Editing a minibinder against TsaE

The target is the tRNA threonylcarbamoyladenosine biosynthesis protein TsaE from Turneriella parva.

Target sequence: MRMAVGRYCSLRPVSNGHASRRVTFEAHDLAGFESAARKLGETLSAPALVLLSGDLGAGKTTFVAALLKSRGIDSVTSPTFNLRNDYAAGAWRAVHIDFYRLKESDSAFDLLPPDEDYSDALVFVEWPEKAPPQLLAPFGQKLQVNIALKADGGRSISWQSA

Starting binder sequence: PPTRSEVTVRPSGDREPYTYPLVPANFARVAALVRFYFRRLGVEVVVVDVTTTDLETGARVRNRALISKDDPALVRRFLDENARQ

Backbone model:
């Protein structure tokens, strides 16, 4: 083992060269898709930022809803006009933001203000690529979730530290 | 289950919100306030929240929309949608 003491435990540019571990699931039906969401939900502790990327129709909102249901929030809605929804869950809360319809005149900082206290929040962001990068900088713990629709109708879901 | 909803209105960046029960009698009042922000105070975006509380459990959901001066009618559609829930 190259990681042994003396010659090794330093195998690696370890603190500065860490690659995030990638978790990947292949889901062939809704139950499998929901199982992936539940497994991610089991690992999350507030505060955390979860970024969800994938094409329109890939299932980002369904994934968030399933994850939150596994954590006791069963009231997730997908209103046509909302850009941010907050759900209280006792000692913690979920914040769900969708930047898909963010207009050029809108301020993304009104949806995710940097001076808000997120210490009790799991924050889920759909279409994070539409947000200015500075918006996401205050979060120390970030996860990138990618959902891809496969040709056979199934889904590939992966996540890693961002 | 029985719920109670409130609508909160503030200009983008402003921290002085106004809150009203989400009932049909207040829809015109909210729309008028949004128009006042756009026309009289030069505001370009208004933040509108609807907060719904489950009266049996106390659980809360807050839905937030950004209303642009270029589409002020969106506020009424947002209120209508949230009142039907």
């Amino acid at each position: 083992m190259r990681m042994a003491v003396g010659r090794y435990c330093s195998l690696r540019p370890v603190s500065n060269g860490h690659a995030s571990r990638r978790v990947t699931f292949e889901a062939h039906d809704l139950a499998g898709f929901e199982s992936a969401a539940r497994k991610l939900g089991e690992t999350l502790s507030a505060p955390a930022l979860v970024l969800l990327s994938g094409d329109l129709g890939a299932g980002k909102t369904t994934f968030v809803a399933a994850l939150l249901k596994s954590r006791g929030i069963d009231s997730v809605t997908s209103p046509t006009f909302n850009l941010r929804n907050d759900y209280a869950a006792g000692a913690w809360r979920a914040v769900h933001i969708d930047f898909y319809r963010l207009k050029e005149s809108d301020s993304a900082f009104d949806l995710l203000p940097p001076d808000e206290d997120y210490s009790d929040a799991l924050v889920f962001v759909e279409w994070p690529e539409k947000a200015p990068p500075q918006l996401l900088a205050p979060f120390g713990q970030k996860l990138q979730v990618n959902i891809a629709l496969k040709a056979d109708g199934g889904r590939s879901i992966s996540w890693q530290s961002a | 289950p029985p719920t109670r909803s409130e609508v909160t209105v503030r200009p983008s960046g402003d921290r002085e919100p106004y809150t009203y029960p989400l009932v049909p009698a207040n829809f015109a009042r909210v729309a008028a306030l949004v128009r006042f922000y756009f026309r009289r105070l030069g505001v370009e975006v208004v933040v509108v929240d609807v907060t719904t509380t489950d009266l049996e459990t106390g659980a809360r959901v807050r839905n937030r929309a950004l209303i642009s001066k270029d589409d002020p009618a969106l506020v009424r559609r947002f209120l209508d949608e949230n009142a039907r829930q």

Every structure and binding outcome described here is predicted by computation rather than measured.

The first trial makes the edit E16D, and the variant is predicted to bind better than the starting design. Position 16 lies in a binder loop, where neither glutamate nor the shorter aspartate keeps a steady contact with the target. Elsewhere, binder E81 stops packing against target T80. These contacts do not explain the gain. The E16D variant becomes the parent sequence, the best design so far, on which edits are made and against which they are judged.

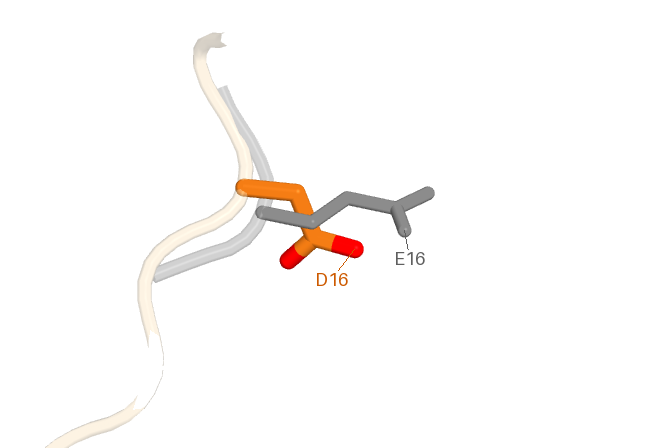
Binder edit E16D, with the old side chain in gray and the new one in orange; target residues, blue in close-ups, are too distant to appear here. Only one of the repeated predictions is pictured each time, with dashes for its possible hydrogen bonds; the text goes by what most predictions agree on, which may be fewer bonds.

If S12A and V47I are made together, binding is expected to be severely compromised. In the parent sequence, loop residue S12 hydrogen-bonds to target D110, and V47 in the third strand rests against the same aspartate. The variant cannot be placed reliably on the target. Losing the hydroxyl or crowding D110 with a larger side chain could be responsible, but the trial does not separate the two. Neither edit is kept.

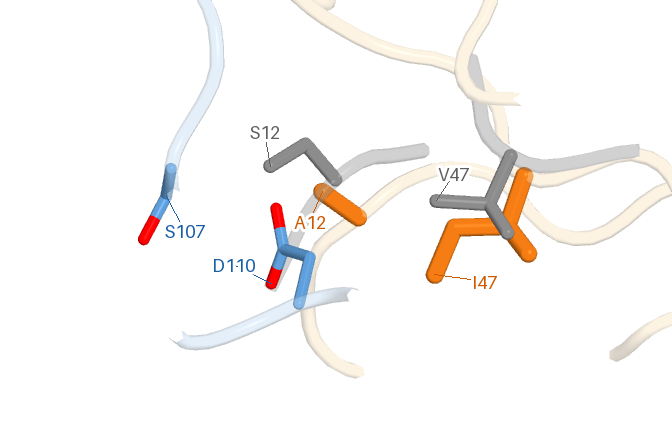
Binder edits S12A and V47I, with target S107 and D110.

Checked in silico, V45K looks like a major downgrade. Binder V45, in the third strand, lies against target S105, and with lysine there the binding arrangement becomes uncertain. A compact, branched valine suits a strand, and a long, charged side chain may fit neither the strand nor this contact as well. Valine stays.

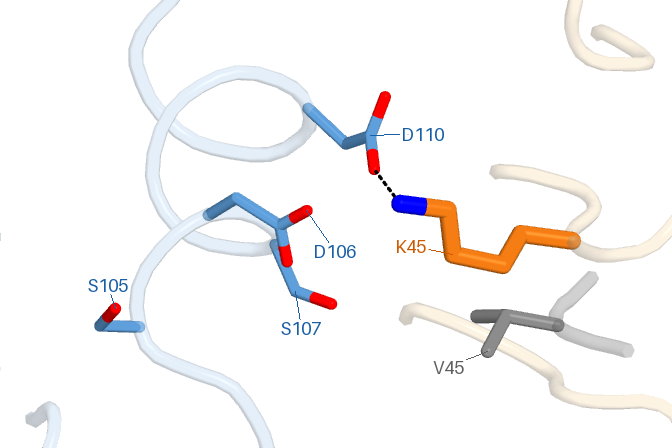
Binder edit V45K, with target S105, D106, S107 and D110.

Swapped into the parent sequence, R62T leaves predicted binding about the same. This position in the binder's fourth strand forms a hydrogen bond from its backbone to that of target D86. Threonine keeps the bond, which suggests that the arginine side chain is dispensable here. The edit is not adopted from this trial.

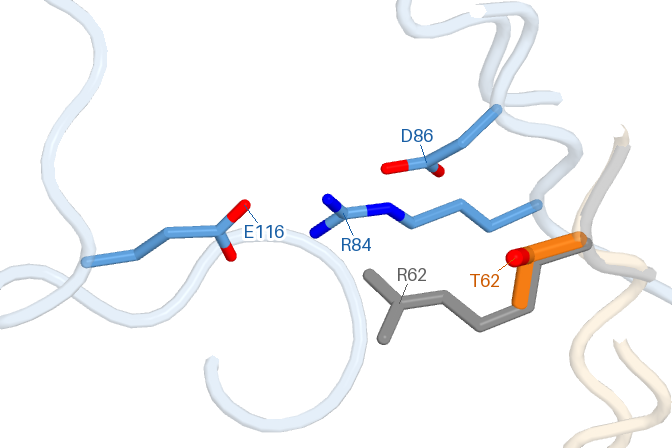
Binder edit R62T, with target R84, D86 and E116.

The variant carrying N63Q and R64G is modelled as a far worse binder than the parent sequence. Both positions are in the fourth strand. Binder N63 touches target P79 and N82, hydrogen-bonding to the latter. Binder R64 pairs its backbone with target L83 and R84, lies against target R84 and L111, and hydrogen-bonds to the backbone of target D110. No dependable complex emerges after the edits. Glycine removes a side chain and tends to loosen a strand, so it is a plausible cause, although N63Q may contribute. Both are dropped.

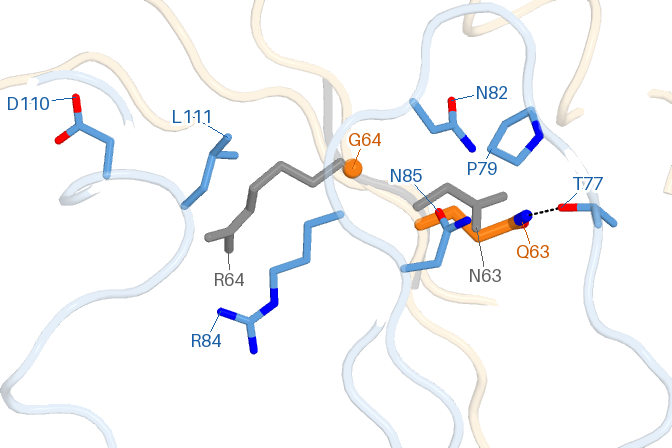
Binder edits N63Q and R64G, with target residues including P79, N82, R84, D110 and L111.

If N82Q is made in the binder's second helix, binding is expected to be essentially untouched. The original asparagine contacts target P79, whereas the longer glutamine only grazes the target's own N82. Binder F78 meanwhile gains a contact with target F81, so the loss and gain may offset each other. The parent sequence is retained.

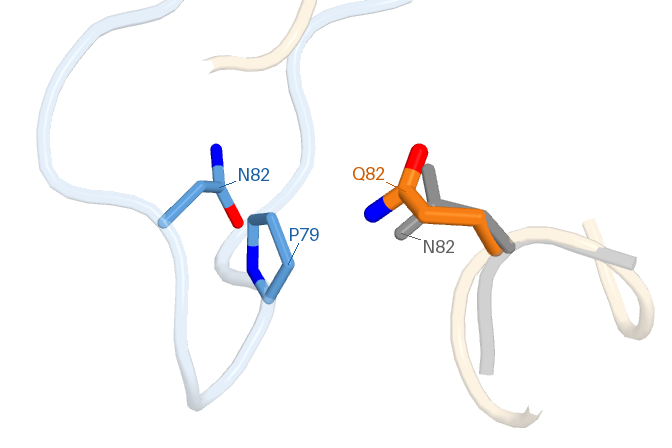
Binder edit N82Q, with target P79 and N82.

In silico, E81Q looks like a wash. Binder E81, also in the second helix, sits against target P79 and F81 and hydrogen-bonds to target T80. Glutamine preserves the packing but loses the hydrogen bonding, which implies that neither the negative charge nor the bonding to T80 contributes much. The edit is set aside.

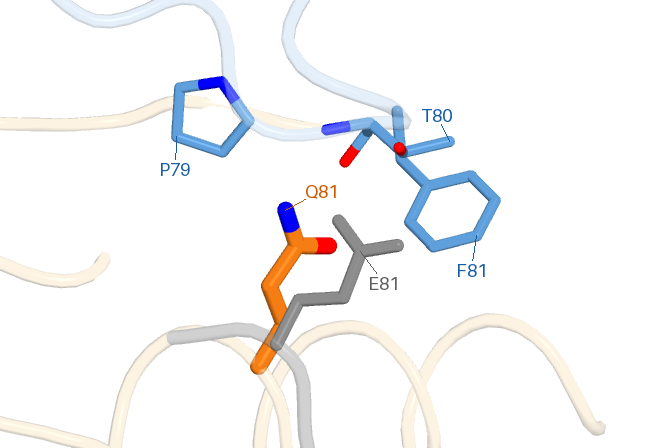
Binder edit E81Q, with target P79, T80 and F81.

Introduced into the parent sequence, N63R makes little difference to computed binding. Arginine still lies against target N82, but gives up the hydrogen bond to it and the contact with target P79, bonding instead to target T77. Binder F78 also comes to rest on target N82. The position seems able to trade one polar partner for another. The binder keeps N63.

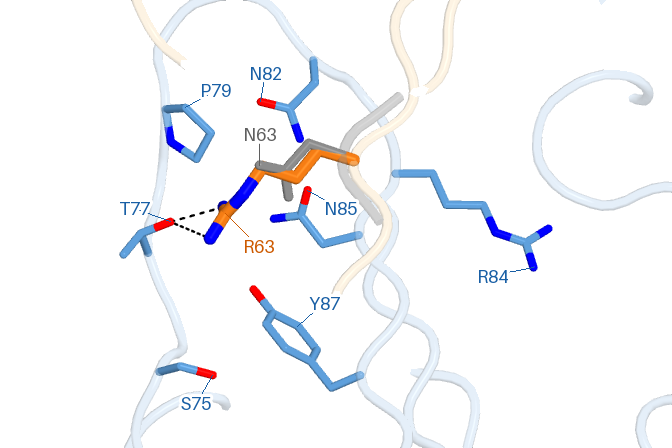
Binder edit N63R, with target residues including T77, P79 and N82.

The L66V variant is predicted to be a much poorer binder than the parent sequence. From the fourth strand, binder L66 nestles among target L83, D106 and L111, while the valine variant finds no well-defined position on the target. Valine is also hydrophobic, but it is shorter and probably cannot reach the two target leucines as well. The edit is discarded.

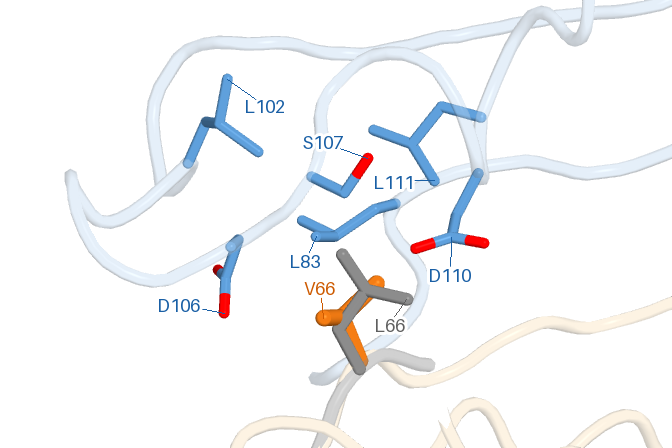
Binder edit L66V laid onto the parent sequence's pose, with target residues including L83, D106 and L111.

If V61W and D71Y are made together, binding is predicted to suffer greatly. Binder V61, in the fourth strand, leans on target Y87, and binder loop residue D71 only brushes target K103. The variant's placement is too uncertain to show new contacts. Tryptophan may be too bulky beside Y87, or tyrosine may disturb the loop, and neither can be blamed alone. The parent sequence stands.

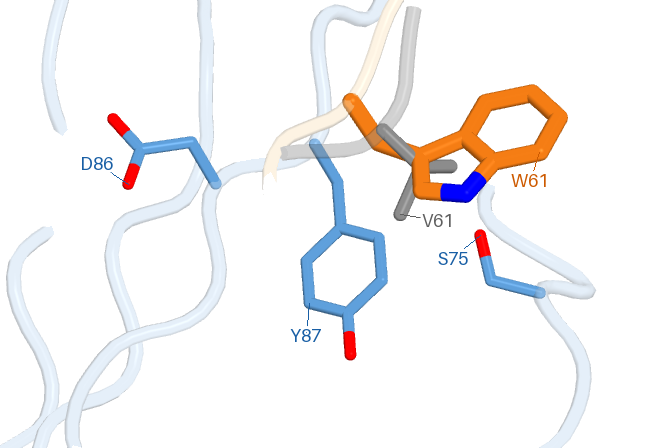
Binder edit V61W laid onto the parent sequence's pose, with target S75, D86 and Y87.

Checked computationally, L66F looks like a steep downgrade. The fit of binder L66 against target L83, D106 and L111 again gives way to an uncertain complex. Since both the smaller valine and the larger, flat phenylalanine fare badly, this site appears to select for shape as well as hydrophobicity. Leucine remains.

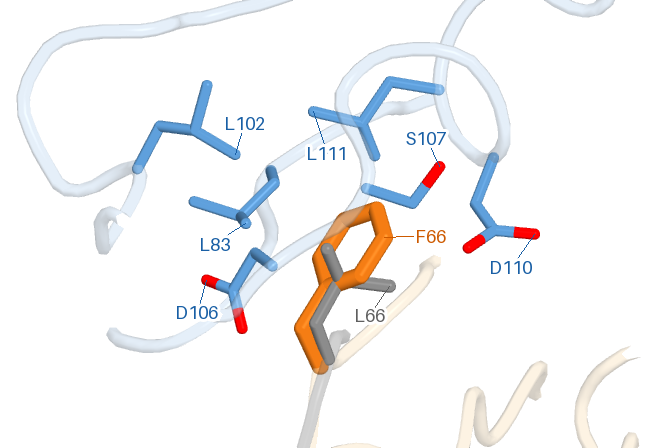
Binder edit L66F laid onto the parent sequence's pose, with target residues including L83, L102 and L111.

Swapped into the parent sequence, E44H sharply impairs predicted binding. Binder E44 is a loop residue with no persistent target contact, yet the histidine variant cannot be positioned with confidence. The contacts offer no explanation, and the edit is not kept.

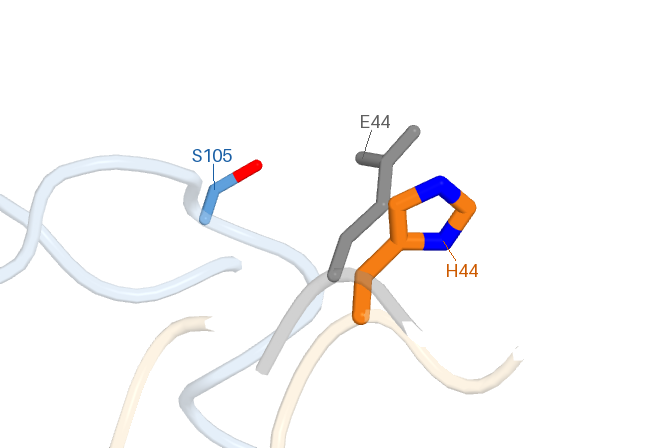
Binder edit E44H, with target S105.

The variant combining R62T and F78K is modelled as a better binder than the parent sequence. Binder T62 maintains the backbone bond to target D86. In the second helix, binder F78 only skims target F81 and N82, whereas K78 packs against F81 and hydrogen-bonds to N82. Lysine suits such a site because its hydrocarbon stem can lie on a ring while its amino group reaches a polar partner. The gain comes despite the loss of a salt bridge from binder R10 to target D110 and a hydrogen bond from binder E81 to target T80. Because R62T alone changes little, F78K probably supplies the benefit, though it may need the threonine. Both edits join E16D in the parent sequence.

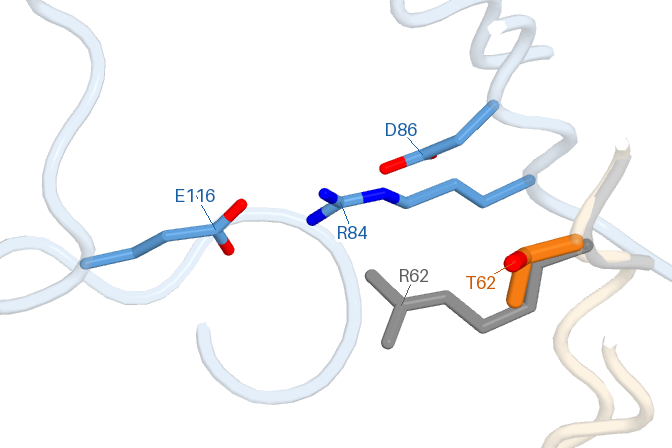
Binder edit R62T, with target R84, D86 and E116.

If V47I and R60A are made together, binding is expected to be much weaker. Binder I47 still contacts target D110, and A60, in the binder's fourth strand, keeps the backbone bond to target A88, so the contacts leave the loss unexplained. V47I has now appeared in two damaging pairs, which casts suspicion on it without isolating it. Neither edit is carried forward.

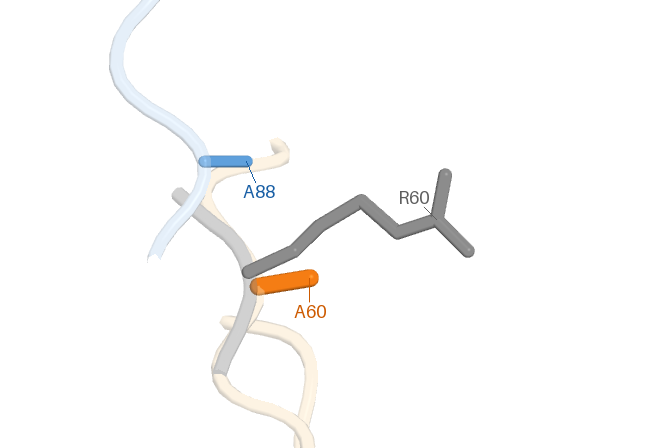
Binder edit R60A, with target A88.

In silico, R64M looks like a downgrade. Methionine retains the backbone pairing with target L83 and R84 and the packing against target R84 and L111. It removes a positive charge close to target R84, but also loses the hydrogen bond to the backbone of target D110. That bond apparently outweighs any repulsion between the two arginines. The binder keeps R64.

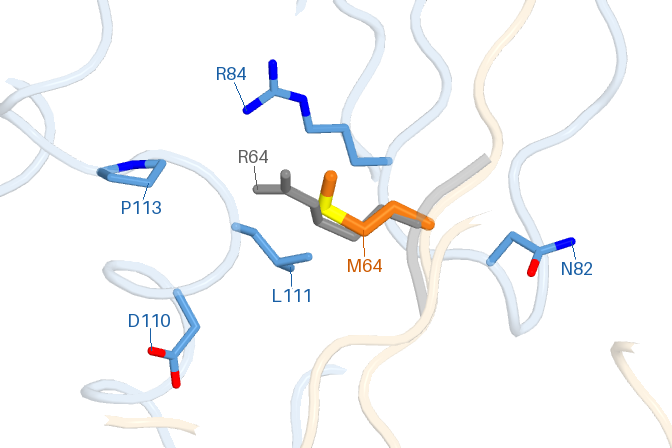
Binder edit R64M, with target residues including R84, D110 and L111.

Placed in the parent sequence, R15K boosts predicted binding. Arginine at this binder loop position has no lasting target contact, whereas lysine forms a salt bridge with target D115. Binder R10 also regains its salt bridge to target D110, and binder V45 its contact with target S105. With the charge unchanged, the benefit probably comes from side-chain geometry or a small adjustment of the loop. The edit is kept.

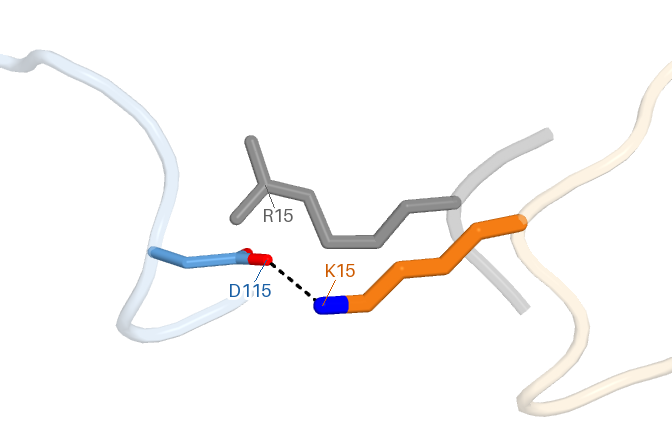
Binder edit R15K, with target D115.

The L66A variant is computed to be a far worse binder than the parent sequence. Binder L66 now contacts target L83, D106, D110 and L111, and with alanine no convincing complex forms. A lone methyl group presumably leaves the site underfilled, consistent with the need for a close fit inferred from valine and phenylalanine. The edit is rejected.

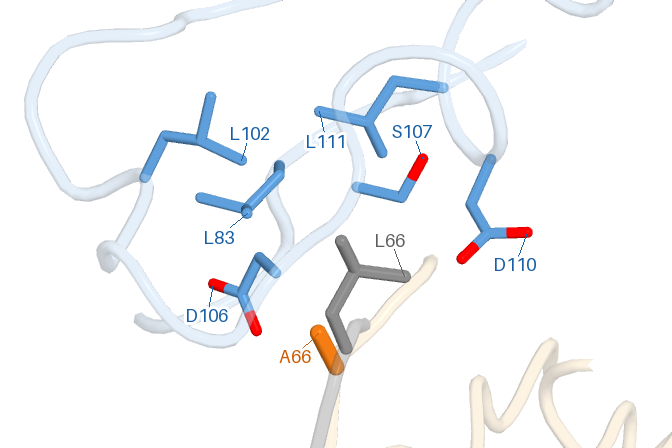
Binder edit L66A laid onto the parent sequence's pose, with target residues including L83, D106, D110 and L111.

The best design overall carries R15K, E16D, R62T and F78K. It is predicted to bind far better than the starting design, and its interface is modelled with confidence.

Final binder sequence: PPTRSEVTVRPSGDKDPYTYPLVPANFARVAALVRFYFRRLGVEVVVVDVTTTDLETGARVTNRALISKDDPALVRRKLDENARQ

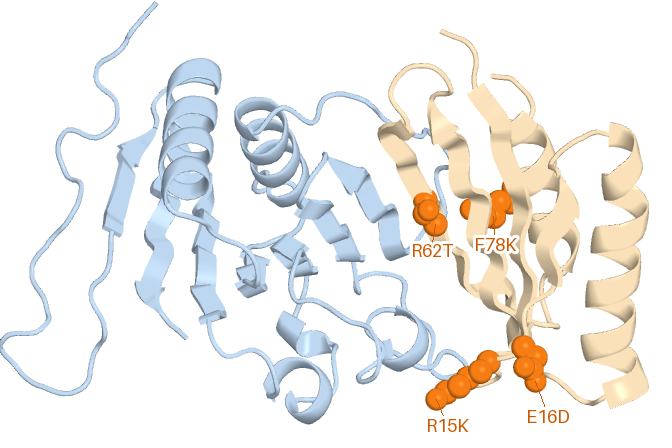
The whole final complex, with the target in pale blue, the binder in pale orange and the side chains that differ from the start as orange spheres.

Against this target, the predictions favor a binder strand, here positions 60 to 66, that pairs with the backbone of target L83, R84, D86 and A88. Along it, they favor leucine at 66 to fit beside target L83 and L111, and arginine at 64 to combine packing with a hydrogen bond to the backbone of target D110. Valine at 61 rests on target Y87. Binder positions 62 and 63 are more permissive, accepting arginine or threonine and asparagine or arginine, respectively.

Around that strand, the favored design meets target D110 and D115 with positive or hydrogen-bonding side chains at binder R10, S12 and K15. It also has lysine at 78 beside target F81 and N82, and compact valines at 45 and 47. The predictions argue against resizing binder L66, removing the polar tip of R64 or putting lysine at 45. Glycine at 64, alanine at 12 or 60, and bulkier residues at 47, 61 or 71 are suspect, though only from paired edits. Aspartate is favored over glutamate at 16, and glutamate over histidine at 44, so even binder positions without steady target contacts cannot be assumed free to change.